# A minibinder against Clostridium glycerophosphodiester phosphodiesterase

The starting design was a 65-residue minibinder directed at a glycerophosphodiester phosphodiesterase from Clostridium. Every structure and effect reported here came from computer prediction, and none was measured.

Target sequence: MTLNIAHRGFSALYPENTMLAFKKAKEEGFCDGIELDVQLTKDLVPVIIHDEKLERTTGVKGFVKDFTYSEIRTFNAGENEKIPSLEEYLEFAKENNIYTNIELKNSILEYSTMEEKTLDLIDKFNFKNRIILSSFNHESMSKIKTIDKTIKTGILYDSILLSPHKYCQMCGADAMHPNYISLLLSRNSLKNMLKNNIEVNSYTINKESHMRKFIKEGITSIITNHPDKLHQILIDEKRI

Starting binder sequence: RIEGIEVEIEEYENGVRDIYVSYNDQPYLFAGVDDDGDVNQLQIDLEDLDEEVQDEIVDIIEELL

The two are predicted to dock like this:
């Protein structure tokens, strides 16, 4: 059963990576889970925002890492929403038992404590059974496993890999998180990963024809800006 | 077709193709296709594009392969 994962929340209709988008993903998108992006503030607080820079979503110049959490909370992330902390999200997710794919944004900027800070918060809410951590920084996912081997990890990538199922096994990860174009253009890679009991969570799939293709092929989850559209397609395909 | 999308194909004597897609004079996708028709190189930078533009670029690549 393919899972319906809301990319940065219900981001087609609401400001990405905001509590509003997360709430609407369940209420109007009927998602099975939420995907979100984590950066660290200057004072090392995990916050939910995709870009290293604030400007695209807030209009404020500068890097997330150069502002304290209290400063971050003064910025408008769209529709008067604040940039959420990971802590406030996890409280919401725990209360509602929401499956969550947390992307650690540690492949461009070095955040030496991001793994520990994230895991500490997940432990605080005793919620790791509903979490998968993912990153383009594949060494970070290996580090997660050395800290707590019971946390699920996913390997993000956007290239053609020679043997992605073998790469996942070498990393000790639970899942591969390909860009959907990598799957479209690499024959049999999805089939080979699934045959080897590797979860495949692909982003960002917004087009109906691609959703139907990957659902029929048995992909583990689809990460989409349009959870409402995906929900209807899952009904049409008699998957829910 | 959405205005501003340009496709350049370099075809070599051995049947290898290099496919370049740009939008408003900026590169967004490269696909290296071997002589068996398999993609063996891929560079993607589509995430910040409007979904309509991204979908069109992907449709074009799917038609070429």
């Amino acid at each position: 059963m393919t899972l319906n994962i809301a990319h940065r929340g219900f981001s087609a209709l609401y400001p990405e990576n905001t509590m509003l988008a997360f709430k609407k993903a369940k209420e109007e998108g009927f998602c099975d889970g939420i995907e979100l992006d984590v950066q660290l503030t200057k004072d090392l607080v995990p916050v939910i925002i995709h870009d290293e820079k604030l400007e695209r979503t807030t209009g404020v110049k500068g890097f997330v890492k150069d502002f304290t959490y209290s400063e971050i909370r003064t910025f408008n992330a769209g529709e008067n929403e604040k940039i959420p902390s990971l802590e406030e999200y996890l409280e919401f997710a725990k209360e509602n038992n929401i499956y969550t794919n947390i992307e650690l944004k540690n492949s461009i900027l070095e955040y030496s404590t991001m793994e520990e800070k994230t895991l500490d918060l997940i432990d605080k809410f005793n919620f790791k059974n509903r979490i998968i951590l993912s990153s383009f920084n594949h060494e970070s996912m290996s580090k997660i496993k050395t800290i707590d081997k019971t946390i699920k990890t996913g390997i993000l990538y956007d290239s053609i890999l020679l043997s992605p199922h073998k790469y996942c096994q070498m990393c000790g990860a639970d899942a591969m998180h390909p860009n959907y174009i990598s799957l479209l253009l690499s024959r049999n890679s999805l089939k080979n990963m699934l045959k080897n009991n590797i979860e495949v969570n692909s982003y960002t799939i917004n087009k109906e024809s691609h959703m139907r293709k990957f659902i029929k092929e048995g992909i583990t989850s689809i990460i989409t800006n349009h959870p409402d559209k995906l929900h209807q397609i899952l009904i049409d395909e008699k998957r829910i | 077709r959405i205005e501003g999308i340009e496709v350049e194909i370099e075809e070599y004597e051995n049947g290898v193709r290099d496919i370049y897609v740009s939008y408003n004079d900026q590169p967004y996708l490269f696909a290296g296709v071997d002589d068996d028709g398999d993609v063996n190189q891929l560079q993607i930078d589509l995430e910040d594009l409007d979904e309509e533009v991204q979908d069109e670029i992907v449709d074009i690549i799917e038609e070429l392969l």

The binder covered a hydrophobic patch formed by target I160, Y180, I181 and L185. It did so with V39 in a loop, L42 and I44 on strand 4, V58 and I61 on the helix, and the terminal L65.

Polar contacts surrounded the patch. Binder D38, E47 and D59 formed salt bridges with target R187, R8 and K207, respectively, and D55 also lay against K207. Binder E47 hydrogen-bonded to target H50, E62 to H210, and E51 to N206, N225 and H226.

## The R187 loop and the hydrophobic patch

For D38E, the prediction was unchanged binding, and the starting design stayed. Glutamate kept the salt bridge that this loop aspartate had made with target R187, suggesting room for either length of acid.

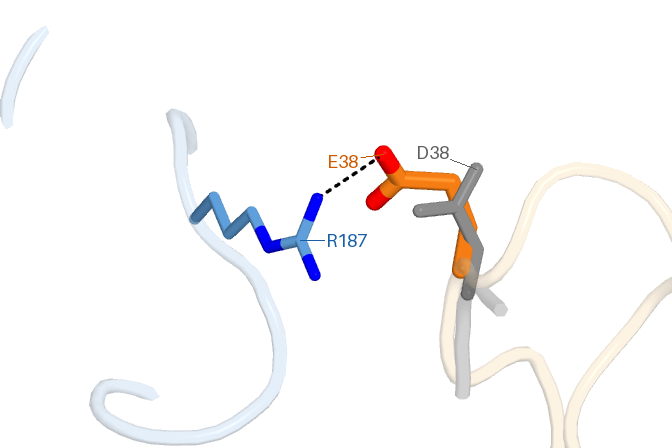
D38E beside target R187, with the old side chain gray, the new one orange and target residues blue. Only one of the repeated predictions is pictured each time, with dashes for its possible hydrogen bonds; some don't hold up in repeat predictions, and the text doesn't count them.

With L42I and E51L applied, predicted binding fell sharply, and the variant could not be placed reliably on the target. Binder L42 had rested on target I160, I181 and L185, while E51 had hydrogen-bonded to N206, N225 and H226. Isoleucine branches closer to the backbone, and a leucine side chain cannot hydrogen-bond, so either mutation could have been responsible.

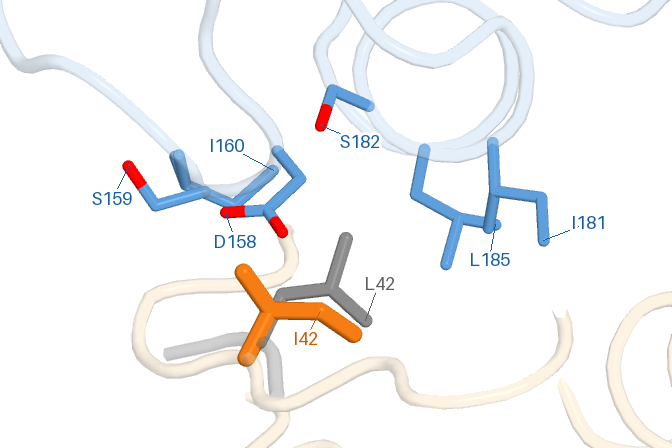
L42I laid onto the earlier design's pose, with target D158, S159, I160, I181, S182 and L185.

The computed effect of Q54M was a large reduction in binding. This helix glutamine had only grazed target Y180, yet with methionine no dependable pose emerged. So light a contact did not explain the loss.

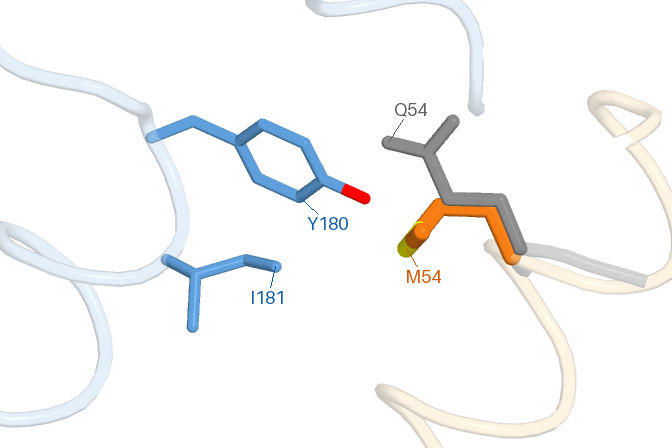
Q54M near target Y180 and I181.

## Around target K207, R8 and H226

Introducing N40V and D55F raised predicted binding, and both were carried forward. Position 40, on strand 4, only brushed target I160 before and after. On the helix, D55 had lain against target K207, whereas phenylalanine covered N206 as well, although binder E51 lost its hydrogen bond to N225. A broad ring may suit the aliphatic stem of the lysine, but this variant did not separate the two mutations.

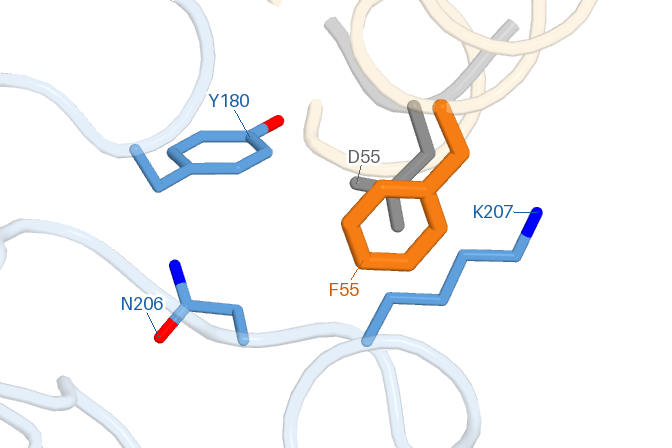
D55F with target Y180, N206 and K207.

Once E47I was introduced, the design became a weaker binder in the model. The loop glutamate had paired with target R8, and isoleucine found no lasting contact. Losing the charge pair was the likely cost.

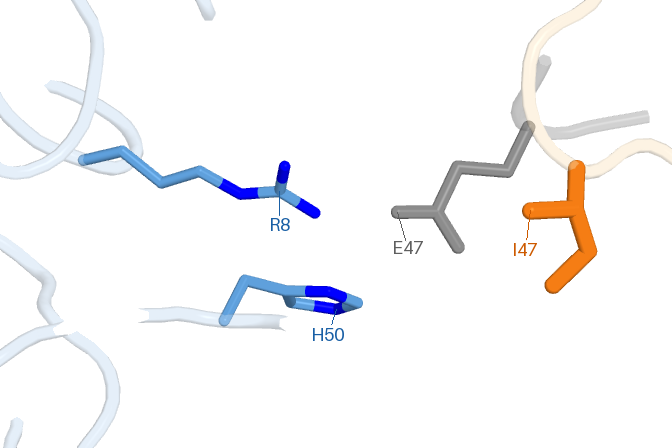
E47I near target R8 and H50.

For L29Y with E51K, the forecast was far weaker binding, with no trustworthy pose. Binder L29, on strand 3, had just reached target I181, and E51 had hydrogen-bonded to N206 and H226. Lysine reverses the charge and cannot accept those bonds, though the bulkier tyrosine may also have contributed.

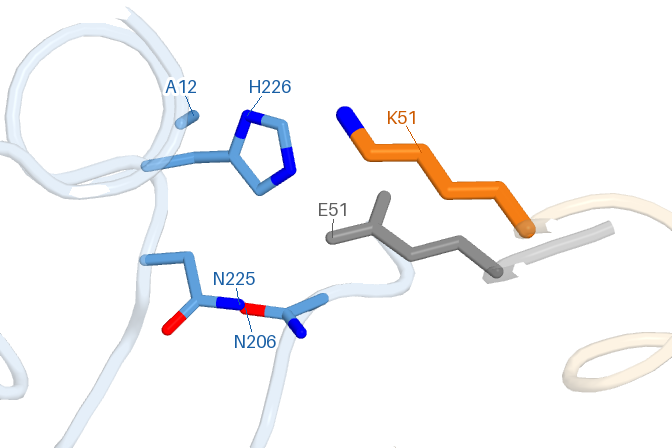
E51K laid onto the earlier design's pose, with target A12, N206, N225 and H226.

## Around target I181

With L46M applied, binding was predicted to hold about level, and the mutation was not kept. Both side chains only skimmed target I181 from this loop, so the more flexible methionine apparently had little to add.

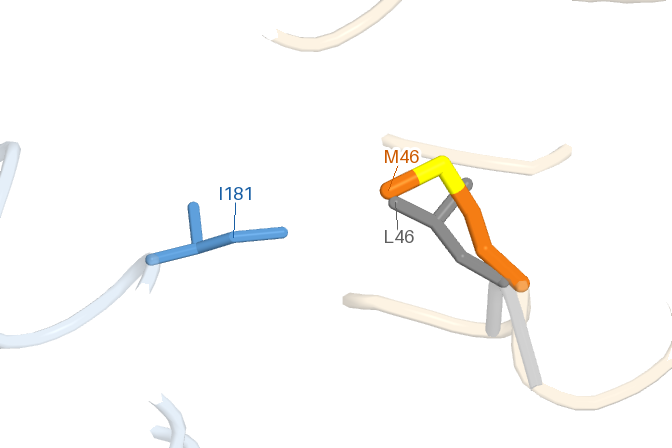
L46M beside target I181.

The modelled effect of L29M with E47W was a steep drop in binding. M29 lightly touched target I181 and L185, while W47 gave up the R8 salt bridge to lie against N179 and I181. Binder L46 also settled onto I181, and D36 gained a backbone hydrogen bond to R187. However, I44 lost its packing against target N179, and E51 its packing against N206 and H226. The new contacts seemingly could not replace the old, though neither mutation was tested alone.

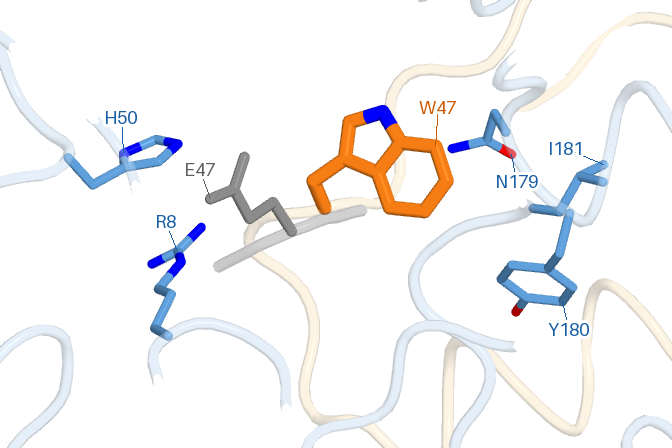
E47W with target R8, H50, N179, Y180 and I181.

Introducing V58F greatly lowered predicted binding and left the pose uncertain. The helix valine had nestled against target Y180 and I181, in a space probably too small for a phenyl ring.

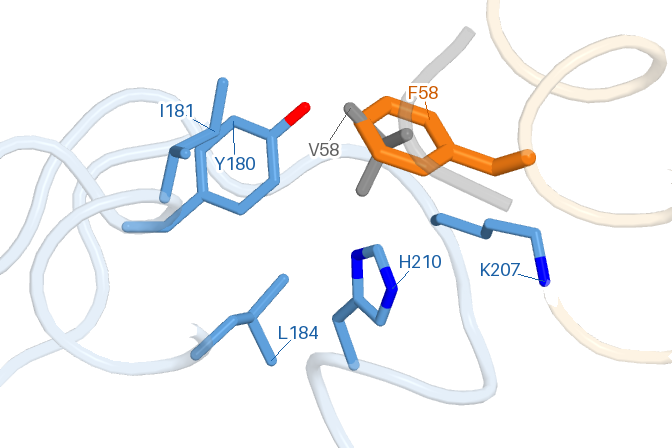
V58F among target Y180, I181, L184, K207 and H210.

Once Y28R was introduced, the design was expected to bind more tightly, and it became the best design so far. Neither residue at this strand 3 position touched the target consistently, but neighbouring L29 now sat against target I181. The effect was presumably indirect, and the contacts did not establish its cause.

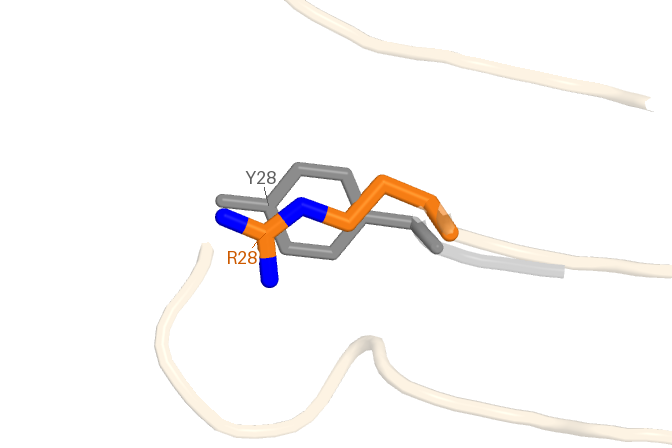
Y28R, with no target residue close enough to be drawn.

## The binder helix and the loop at target L185

For E51P, the prediction was weaker binding. Glutamate had hydrogen-bonded to and lain against target N206 and H226, whereas proline kept no stable contact. Proline can also distort a helix, but lost polar contacts would fit all three replacements tried here.

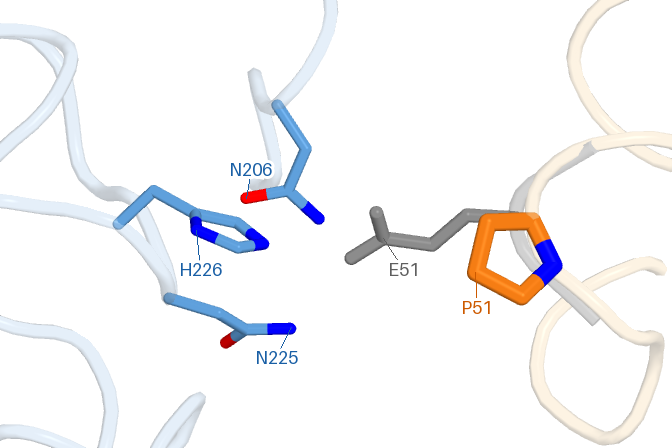
E51P near target N206, N225 and H226.

With V39R and F55L applied, computed binding dropped heavily, and no convincing pose was found. Binder V39 had rested on target I160 and L185, an unpromising place for a long, charged arginine. F55 had covered N206 and K207 with a larger surface than leucine offers. Either mutation could have contributed.

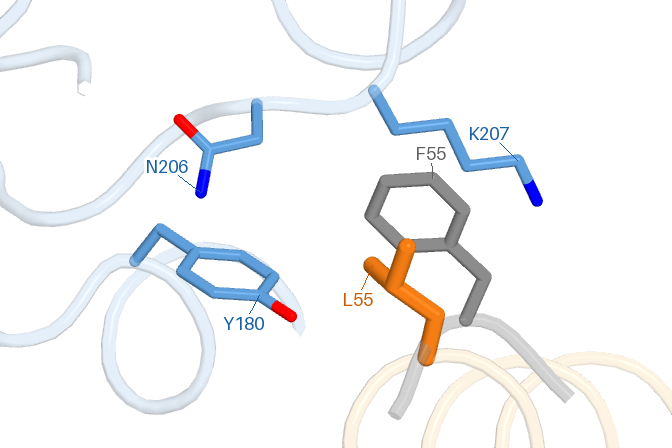
F55L with target Y180, N206 and K207.

The predicted effect of L64A against the best design so far was roughly neutral, and it was not adopted. Neither residue engaged the target from this end of the helix. Binder L29 slipped off target I181 at no evident cost, which cast doubt on that contact as the reason Y28R had helped.

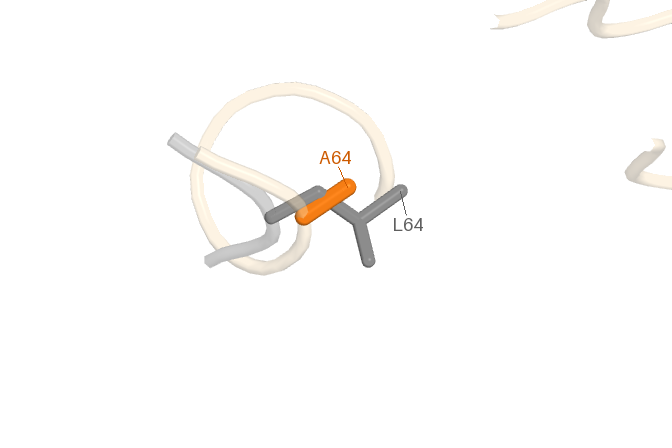
L64A, with no target residue near enough to be drawn.

Introducing D59M lowered modelled binding. The helix aspartate had formed a salt bridge with target K207, which methionine merely grazed, and binder E62 lost its packing against L184. The lysine appeared to need an acidic partner at this position.

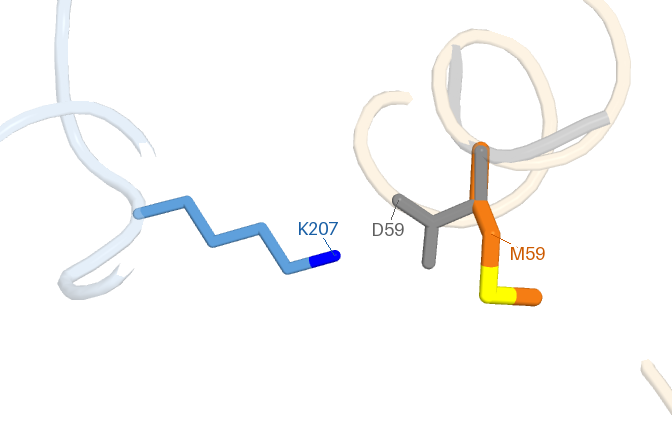
D59M beside target K207.

## The K207 face and the interface margins

Once E47T and F55K were introduced, the design became a much weaker binder in the prediction. Threonine lost the salt bridge to target R8 and made no lasting contact instead. K55 still lay against target N206 and K207 but brought its positive charge close to K229. Binder E51 regained its hydrogen bond to N225, yet the lost charge pair and the possible repulsion plausibly outweighed it.

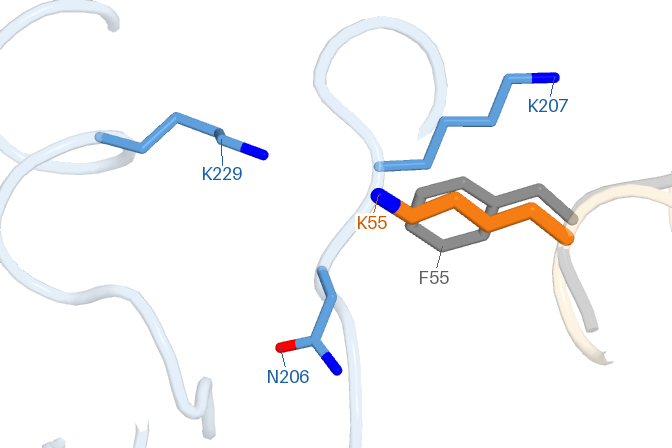
F55K with target N206, K207 and K229.

For Q26E with I61L, the forecast was essentially flat, and neither was kept. Position 26, on strand 3, stayed clear of the target, and leucine at 61 rested on target L185 as isoleucine had. Binder E51 picked up the N225 hydrogen bond, while L29 came away from I181 and E62 from L184. Either aliphatic shape seemed adequate at 61.

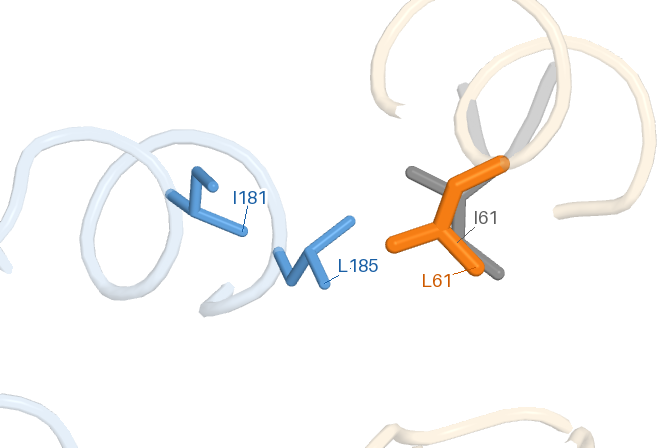
I61L near target I181 and L185.

With F55L applied alone, predicted binding was reduced. Leucine kept the contact with target K207 but no longer reached N206, and binder L29 lost its packing on I181. This supported a role for the ring's breadth. The drop was smaller than with V39R included, suggesting that the arginine had added a cost of its own.

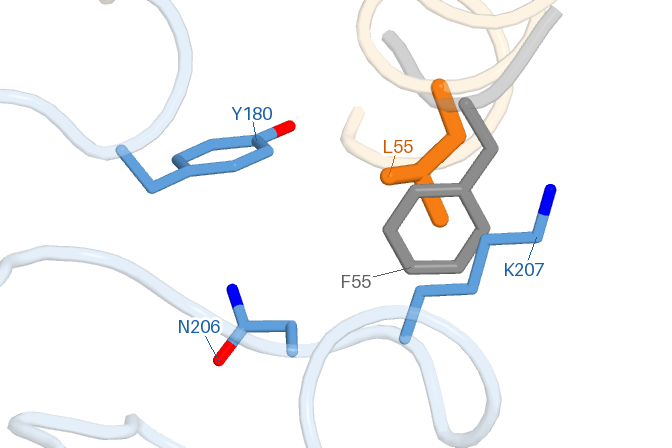
F55L near target Y180, N206 and K207.

The computed effect of E11R with L46M was about neutral, and both were left out. Position 11, on strand 1, had no persistent target contact with either charge, and M46 again only skimmed target I181. Binder E62 lost its packing against L184, apparently without consequence.

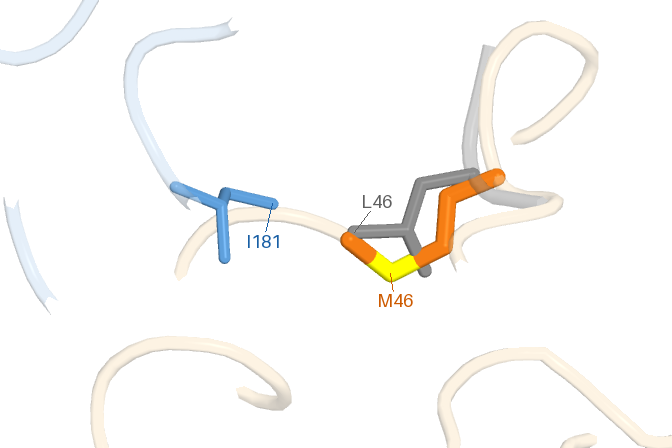
L46M next to target I181.

## The final interface

The best design overall carried Y28R, N40V and D55F. It had a confidently modelled interface and was predicted to bind far better than the starting design.

Final binder sequence: RIEGIEVEIEEYENGVRDIYVSYNDQPRLFAGVDDDGDVVQLQIDLEDLDEEVQFEIVDIIEELL

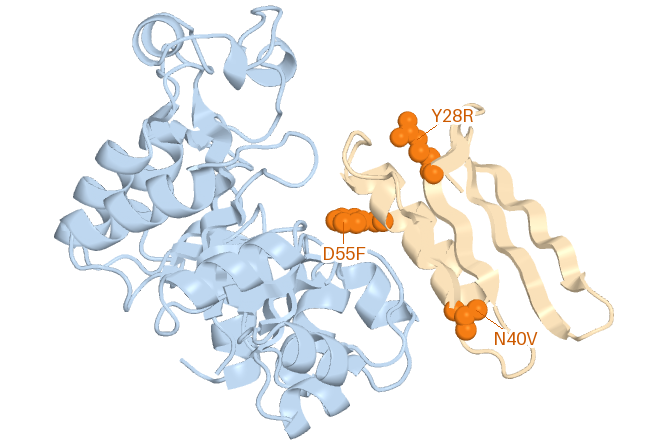
The final complex, with the target pale blue, the binder pale orange and the side chains that differ from the start as orange spheres.

## What the target wants from a binder

The predictions favored aliphatic side chains over target I160, Y180, I181 and L185, supplied by binder V39, L42, I44, V58, I61 and L65. Position 61 appeared to accept leucine, but a ring at 58 and a variant with arginine at 39 were strongly disfavored.

Around that patch, they favored acids: aspartate or glutamate at 38 for target R187, E47 for R8, E51 for N206 and H226, and D59 for K207. Every variant that removed the acid at 47, 51 or 59 was predicted to bind less well. At 55, the model preferred phenylalanine spanning target N206 and K207, with leucine a poorer fit and lysine a likely liability near K229.

Positions with little target contact still mattered in the predictions, which favored arginine over tyrosine at 28 and glutamine over methionine at 54 for reasons the contacts did not reveal.